# Tuning an antibody against y4bD/y4pK

The target is y4bD/y4pK, an uncharacterized protein from *Sinorhizobium fredii*. The site is a patch of strands and loops mixing charged and hydrophobic side chains, and the binder is an antibody Fv.

Target sequence, possibly one domain of the protein: MRIEFEVTHPFHPWRGQRFVLSTRKQNWGEDRVMFYDADGRLRSLLASWTDVAAPDVFIQIAAGRSFVRPDDLATLAALIEQIERSHGG

Starting antibody: VH: QVQLVQSGAEVKKPGASVKVSCKASGYTFTTFSMHWVRQAPGQGLEWMGRINPYDGETKYAPRLQDRVTMTRDTSTSTVYMELSSLRSEDTAVYYCARPDPNGLQYWGQGTTVTVSS VL: DVVMTQSPLSLPVTLGQPASISCKSSQSLLDDYDILQLNWFQQRPGQSPRRLIYEGSNRDSGVPDRFSGSGSGTDFTLKISRVEAEDVGVYYCMQSINLPYTFGQGTRLEIK

Computed backbone of the complex, before any changes:
Amino acid sequence: MRIEFEVTHPFHPWRGQRFVLSTRKQNWGEDRVMFYDADGRLRSLLASWTDVAAPDVFIQIAAGRSFVRPDDLATLAALIEQIERSHGG
Amino acid sequence: QVQLVQSGAEVKKPGASVKVSCKASGYTFTTFSMHWVRQAPGQGLEWMGRINPYDGETKYAPRLQDRVTMTRDTSTSTVYMELSSLRSEDTAVYYCARPDPNGLQYWGQGTTVTVSS
Amino acid sequence: DVVMTQSPLSLPVTLGQPASISCKSSQSLLDDYDILQLNWFQQRPGQSPRRLIYEGSNRDSGVPDRFSGSGSGTDFTLKISRVEAEDVGVYYCMQSINLPYTFGQGTRLEIK
Repeated sequence: MRIEFEVTHPFHPWRGQRFVLSTRKQNWGEDRVMFYDADGRLRSLLASWTDVAAPDVFIQIAAGRSFVRPDDLATLAALIEQIERSHGG
Repeated sequence: QVQLVQSGAEVKKPGASVKVSCKASGYTFTTFSMHWVRQAPGQGLEWMGRINPYDGETKYAPRLQDRVTMTRDTSTSTVYMELSSLRSEDTAVYYCARPDPNGLQYWGQGTTVTVSS
Repeated sequence: DVVMTQSPLSLPVTLGQPASISCKSSQSLLDDYDILQLNWFQQRPGQSPRRLIYEGSNRDSGVPDRFSGSGSGTDFTLKISRVEAEDVGVYYCMQSINLPYTFGQGTRLEIK
């Protein structure tokens, strides 16, 4: 299964552009996405410069539970709002 | 499934222009660049250039940059390659191709362009 | 521009026997992450090219395991362990380290 993400950092040249995730690496204080650019070259960005966490949080909250319950939707909305207020890494 | 469908064969006179289309389906059109590669009869493959359909940014082979223009229409998921000032050595099959993850994994069926006087 | 040199240019092979195609680049094809930016394509008569190998040694989906790629830096090899009749065609290497992308001259594989 192929995962895509969007670059969200306000001043990055690729802001708004979507890419295919290769892997995500969490090493000693850094959380980075490795991805293929539009031409298929491997690149790296901080995960906090992307929306990769928002889809992952949504999936994580839903894991092991029934989807589309009112309480789950409220939880997701609150978490999304929290994420939107988060500082980049 | 990813599919690249090109416009039909063209016959042109020297000095004319040709515009070949490549319609993409089966993926998010703006995520991947579209490349153009041509092949003269009995010859190898020559990379012509590529366009990033997200913002329209292009890169062209230096040998062709005076004569080639690539554009895209995101509403129809179509890229175009136009080659001007045609010469007999421009007779070739023209392919669009898309990377995944790199290289050129998906290829159109090819468009034969014949330049003859 | 990166020059890609293939050998041999013509490769007659007995059905069921192995085949080996060499490709050499004028500069290293390793990118900043030590990924080889080297691709192999097969073009059967009358067809579009088909990618067989990417990143030096990774087979594309649906490519038979009798095809393998290997190499390092500037020297690369495509091997077919047992040539079948459907393998007839022209094989190209291509570098994707720098624009413009460049191809080898092609190797025509024939059954003798």

All structures and outcomes here are computed predictions, untested by experiment. Antibody residues are labelled VH or VL and numbered sequentially along each chain. Each step mutates the best design so far, called the reference.

## Step 1: VH Tyr54Leu and Asp100Gln

VH Tyr54, in CDR-H2, hydrogen-bonds to the backbone of target Arg15 and Gly16 and rests against Gly16 and Gln17. VH Asp100, in CDR-H3, forms a salt bridge with target Arg2. With both mutations, predicted association is on par with the reference, which stays.

VH Leu54 keeps the Gln17 contact, while VH Gln100 only grazes target Gly40. New hydrogen bonds, from VH Asn52 to target Gln17 and between the backbones of VH Pro101 and target Arg41, may offset the losses.

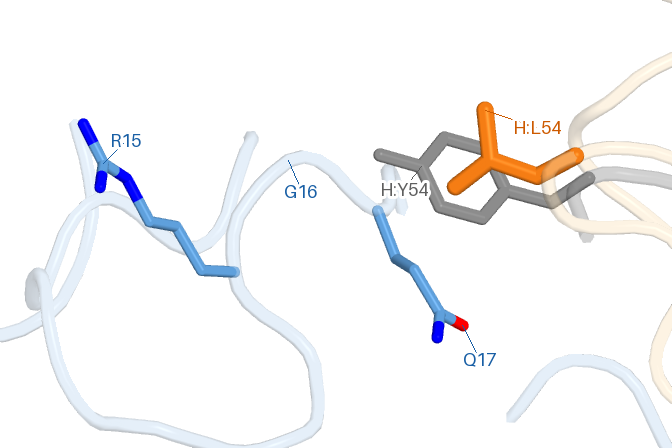
VH Tyr54Leu beside target Arg15, Gly16 and Gln17, with the old side chain gray, the new one orange and the target blue. Only one of the repeated predictions is pictured each time, with dashes for its possible hydrogen bonds; the text follows the consensus of the predictions, so the two can differ.

## Step 2: VH Thr31Arg and Phe32Tyr

In CDR-H1, VH Thr31 brushes several target residues, including Glu4 and Val20, and VH Phe32 leans on Val20. One would expect this variant to bind about as tightly as the reference, so it is not kept.

VH Arg31 pairs with target Glu4 and takes over the Val20 contact. However, it sits near the like-charged target Arg2, whose salt bridge to VH Asp100 disappears. These effects plausibly cancel.

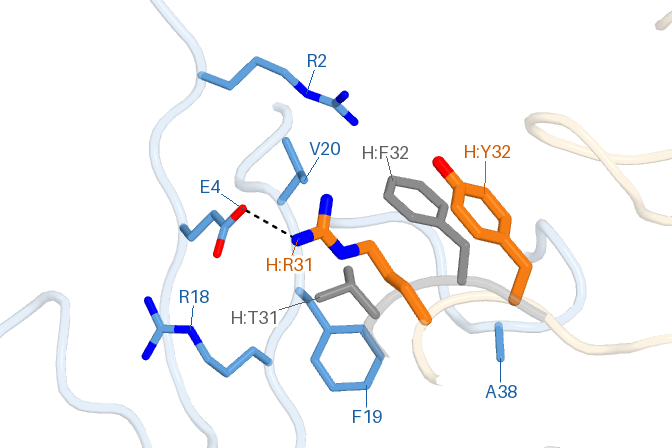
VH Thr31Arg and Phe32Tyr with target Arg2, Glu4, Val20 and Ala38.

## Step 3: VH Tyr54Ser and VL Ile97Ala

VH Tyr54 covers target Gly16 and Gln17, while VL Ile97, in CDR-L3, makes a backbone hydrogen bond to target Arg41. The prediction for this pair versus the reference: slightly weaker, and not retained.

No reliable pose emerges. Both side chains shrink, so lost packing is one possible cause.

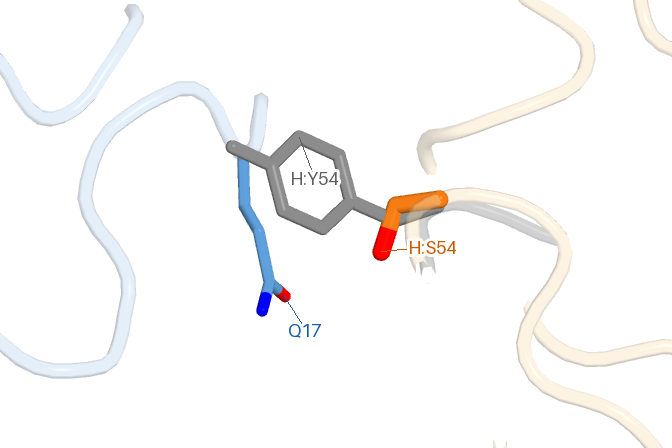
VH Tyr54Ser near target Gln17, with the old binder overlaid on the new pose.

## Step 4: VH Phe32Tyr, Pro53Ala and Asn102Ser, VL Ile97Leu

VH Phe32 touches target Val20, VH Asn102 touches target Gly40, and VL Ile97 bonds to target Arg41. VH Pro53 has no steady contact. The predicted outcome for target engagement is a loss, and the reference stands.

The pose is too uncertain to explain why. Removing a proline might loosen CDR-H2, but that mutation is not tested alone.

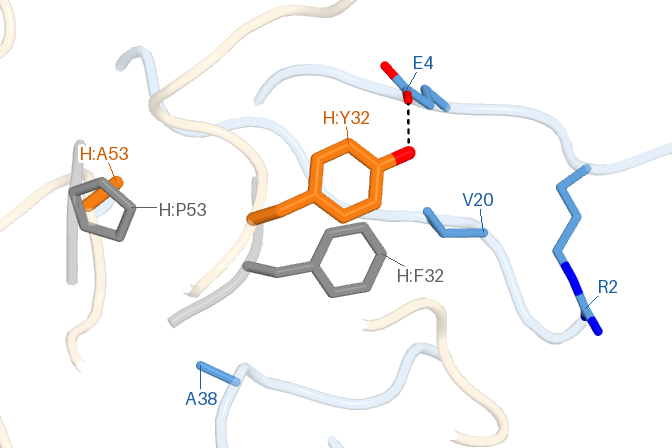
VH Phe32Tyr and Pro53Ala with target Arg2, Glu4, Val20 and Ala38.

## Step 5: VH Ser33Arg and Tyr54His

VH Ser33 hydrogen-bonds to target Asp39 and, backbone to backbone, to Ala38. VH Tyr54 contacts target Arg15 through Gln17. This variant is modelled as a weaker binder than the reference and is dropped.

Its placement is unresolved. Arginine near an aspartate looks attractive, but VH Arg50 already pairs with target Asp39, and a second positive charge may fit poorly.

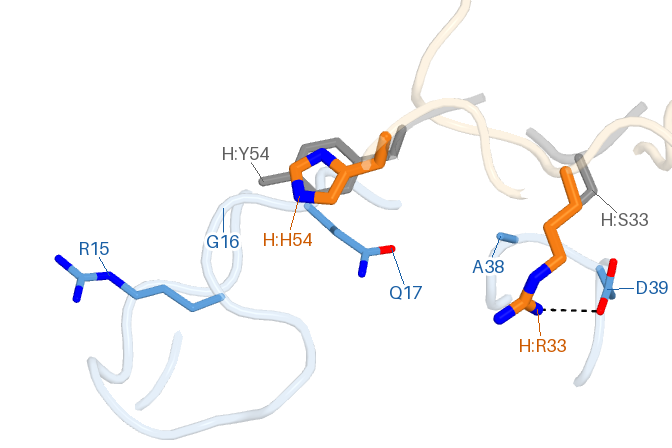
VH Ser33Arg and Tyr54His with target Arg15 through Gln17, Ala38 and Asp39.

## Step 6: VH Pro101Arg and Asn102Ser

In CDR-H3, VH Pro101 lies against target Tyr36 and VH Asn102 against target Gly40. Judged against the reference, the pair confers improved predicted binding and is carried forward.

VH Arg101 both packs against Tyr36 and hydrogen-bonds to it. VH Ser102 bonds to the backbone of target Gly40 and Arg41. This closer polar fit probably outweighs the lost salt bridge between VH Asp100 and target Arg2.

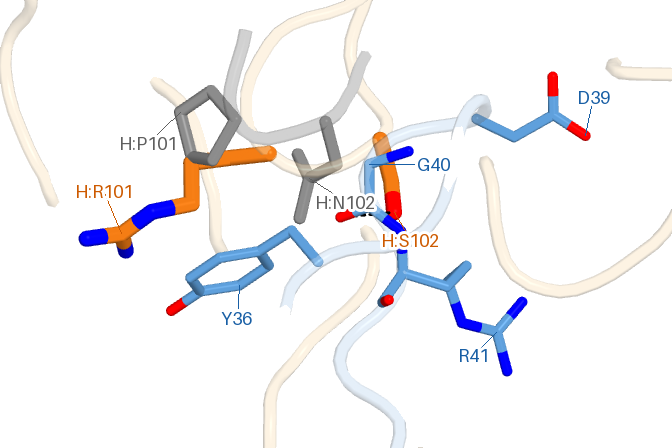
VH Pro101Arg and Asn102Ser with target Tyr36, Gly40 and Arg41, old binder overlaid.

## Step 7: VH Ser33Phe, Arg101Leu and Ser102Lys, VL Gln37Glu

VH Ser33 bonds to target Ala38 and Asp39, VH Arg101 to target Tyr36, and VH Ser102 to target Gly40 and Arg41. VL Gln37, in CDR-L1, now only skims Arg41. For this variant, computed association is strongly disfavored relative to the reference, which stays.

There is no dependable pose, but replacing three hydrogen-bonding side chains at once could disrupt the center of the interface.

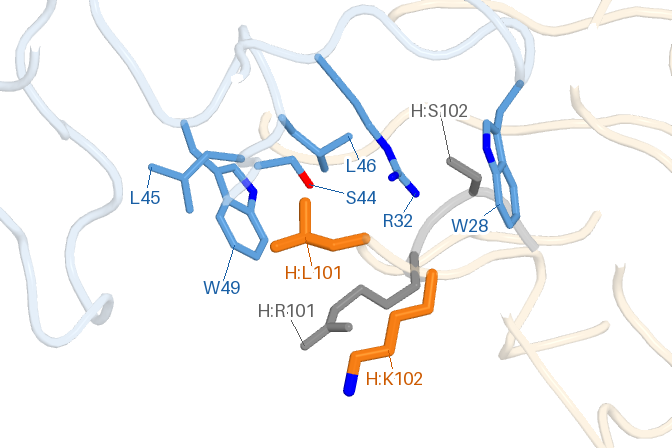
VH Arg101Leu and Ser102Lys with target Trp28, Arg32, Leu46 and Trp49, old binder overlaid.

## Step 8: VH Phe32Tyr, VL Gln37Leu, Ile97Leu and Leu99Phe

VH Phe32 now grazes target Ala38. VL Gln37 skims target Arg41, VL Ile97 bonds to it, and VL Leu99 has no steady partner. One would expect this variant to bind slightly more tightly, and it becomes the reference.

VL Leu37 packs against Arg41, VL Leu97 keeps the backbone bond, and both new aromatics make only light contact. VH Ser102 loses two hydrogen bonds. Leucine may suit the hydrocarbon stretch of the arginine, though no single mutation can take the credit.

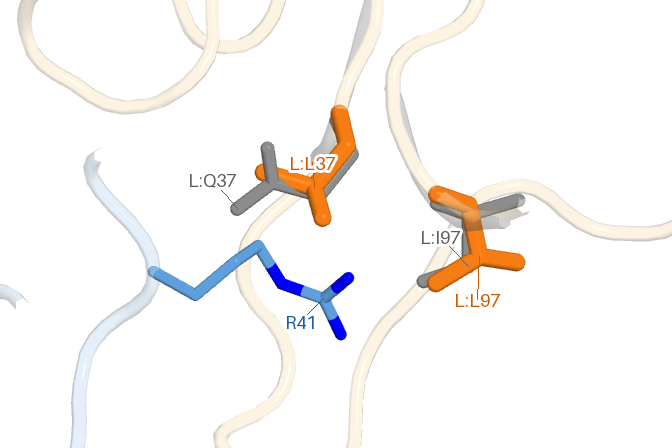
VL Gln37Leu and Ile97Leu around target Arg41.

## Step 9: VH Thr31Met, Ser33Ile and His35Tyr, VL Phe99Asn

VH Thr31 lightly touches target Arg18 and Ala38. VH Ser33 and His35 hydrogen-bond to target Asp39, which VL Phe99 just reaches. Predicted binding versus the reference: roughly equivalent, so nothing is kept.

VH Met31 packs against target Glu4, Arg18 and Phe19, and VH Ile33 against target Ala38 and Asp39. VH Tyr35 still bonds to Asp39. The added packing may be offset by losses, including the VH Arg50 salt bridge.

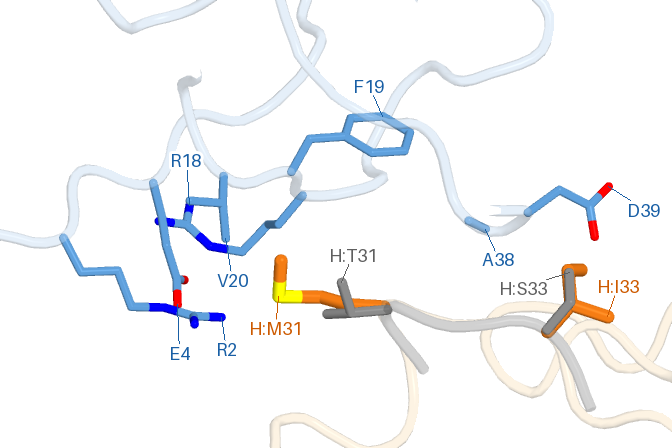
VH Thr31Met and Ser33Ile with target Glu4, Arg18, Phe19, Ala38 and Asp39.

## Step 10: VH Tyr32Met and Ser33Met

VH Tyr32 has only a glancing contact with target Ala38, while VH Ser33 bonds to Ala38 and Asp39. This variant is predicted to be a stronger binder than the reference and replaces it.

Both methionines settle against Ala38, and VH Met33 also covers Asp39 while keeping its backbone bond. VH Ser102 gains a backbone bond to target Asp39. Flexible nonpolar side chains may fit this loop well enough to repay losing the VH Arg50 salt bridge and a VH Tyr54 hydrogen bond.

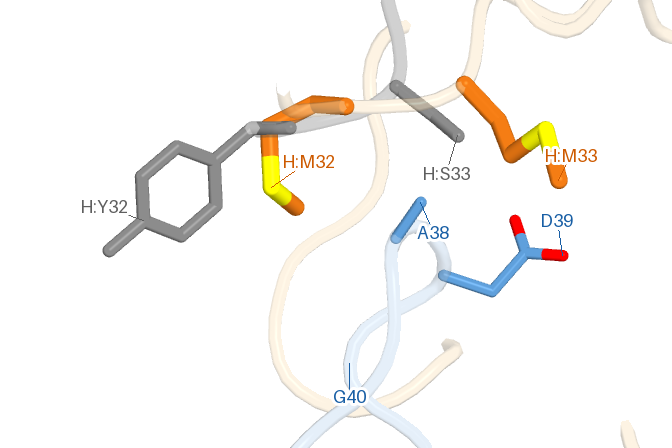
VH Tyr32Met and Ser33Met with target Ala38, Asp39 and Gly40.

## Step 11: VL Leu97Glu and Tyr101Ser

VL Leu97 makes a backbone bond to target Arg41, and VL Tyr101 brushes target Asp39. Judged against the reference, these mutations greatly diminish predicted binding and are discarded.

No clear pose results. A new charge and a lost aromatic ring might unsettle CDR-L3.

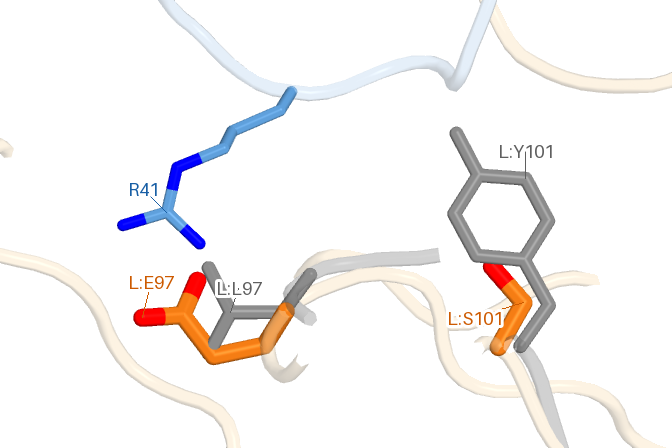
VL Leu97Glu and Tyr101Ser with target Arg41, old binder overlaid.

## Step 12: VH His35Asn and VL Ser96Glu

VH His35 hydrogen-bonds to target Asp39, and VL Ser96 just reaches target Arg41. With this pair, modelled association is heavily disfavored, and the reference is unchanged.

The new contacts are uncertain. Asparagine may be too short to reach Asp39 as histidine and tyrosine do, or glutamate may crowd its surroundings.

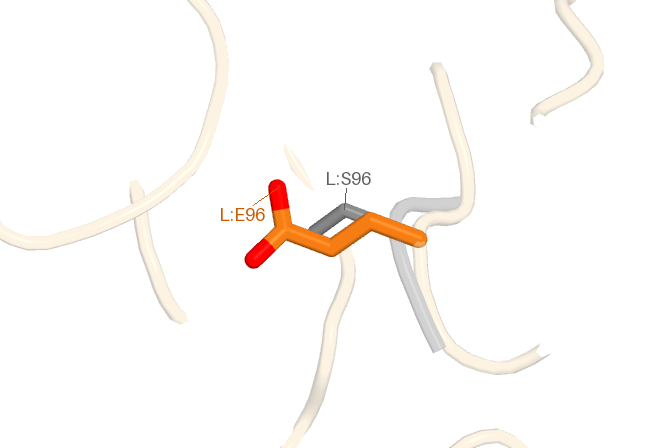
VL Ser96Glu, old binder overlaid, with no target residue near enough to draw.

## Step 13: VH Pro99Lys and VL Tyr33Trp

VH Pro99 sits against target Asp39, and VL Tyr33 against the hydrophobic target residues Met34 and Leu42. The computed outcome for engagement is a large loss, so neither mutation is kept.

Without a trustworthy pose, one can only suspect that the larger side chains lack room, or that CDR-H3 needs the proline's rigidity.

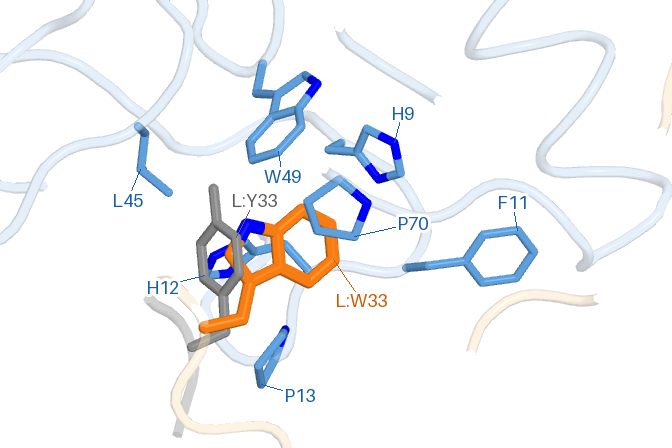
VL Tyr33Trp with target Phe11, His12, Pro13 and Trp49, old binder overlaid.

## Step 14: VH His35Arg and Arg101Trp

VH His35 bonds to target Asp39, and VH Arg101 rests on target Tyr36. This variant is predicted to be a far weaker binder than the reference and is set aside.

Its geometry is unsettled. Arginine may fail to reproduce the histidine's bond, or tryptophan may be too bulky beside Tyr36.

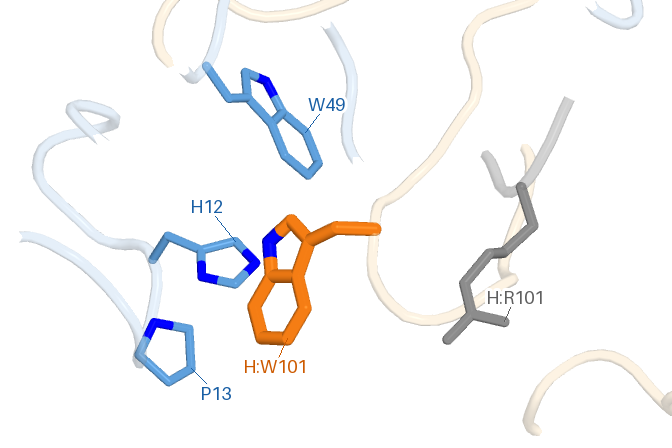
VH Arg101Trp with target His12, Pro13 and Trp49, old binder overlaid.

## Step 15: VH Asp55Asn and Arg101Pro

VH Asp55, in CDR-H2, grazes target Pro13 and Gln17, while VH Arg101 lies against target Tyr36. Expected binding versus the reference: far weaker, so the reference stays.

No convincing pose explains this. The starting antibody accommodates VH Pro101, so the cause could be VH Asp55Asn or the proline's changed surroundings.

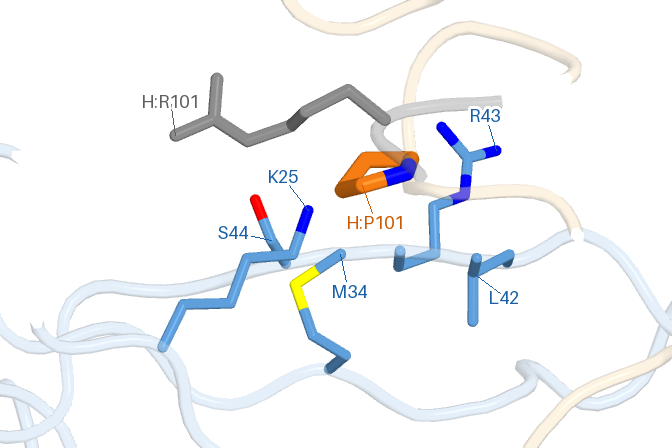
VH Arg101Pro with target Met34, Leu42 and Arg43, old binder overlaid.

## What the predictions favor

The best design comes from step 10. It carries VH Phe32Met, Ser33Met, Pro101Arg and Asn102Ser with VL Gln37Leu, Ile97Leu and Leu99Phe. It is predicted to bind far better than the start, with moderate confidence in the modelled interface.

Final antibody: VH: QVQLVQSGAEVKKPGASVKVSCKASGYTFTTMMMHWVRQAPGQGLEWMGRINPYDGETKYAPRLQDRVTMTRDTSTSTVYMELSSLRSEDTAVYYCARPDRSGLQYWGQGTTVTVSS VL: DVVMTQSPLSLPVTLGQPASISCKSSQSLLDDYDILLLNWFQQRPGQSPRRLIYEGSNRDSGVPDRFSGSGSGTDFTLKISRVEAEDVGVYYCMQSLNFPYTFGQGTRLEIK

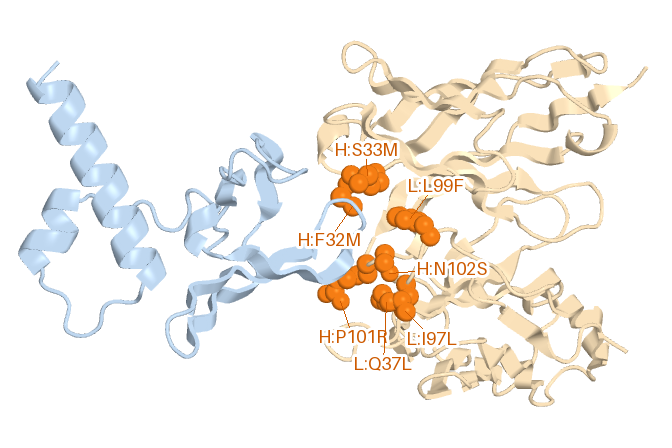
The final complex, with the target pale blue, the antibody pale orange and mutated side chains as orange spheres.

The predictions favor a binder that surrounds target Ala38 through Arg41. That means flexible nonpolar side chains at VH 32 and 33, a hydrogen-bond donor at VH 35 that reaches Asp39, and a small residue at VH 102 that allows backbone pairing. VH Pro99 rests on Asp39, while VL Leu37 and Leu97 engage Arg41.

Around this center, the favored design sets VH Arg101 against target Tyr36, VH Tyr54 over target Gly16 and Gln17, and VL Tyr33 and Ile35 on the hydrophobic patch at target Leu42.

Because mutations come in groups, the warnings are tentative. Variants with glutamate at VL 37, 96 or 97 all fare much worse, despite the nearby target Arg41. Those with arginine or lysine at VH 33, 35, 99 or 102 also lose, despite the nearby target Asp39. At this loop, the predictions favor close packing and backbone hydrogen bonds over simply adding opposite charges.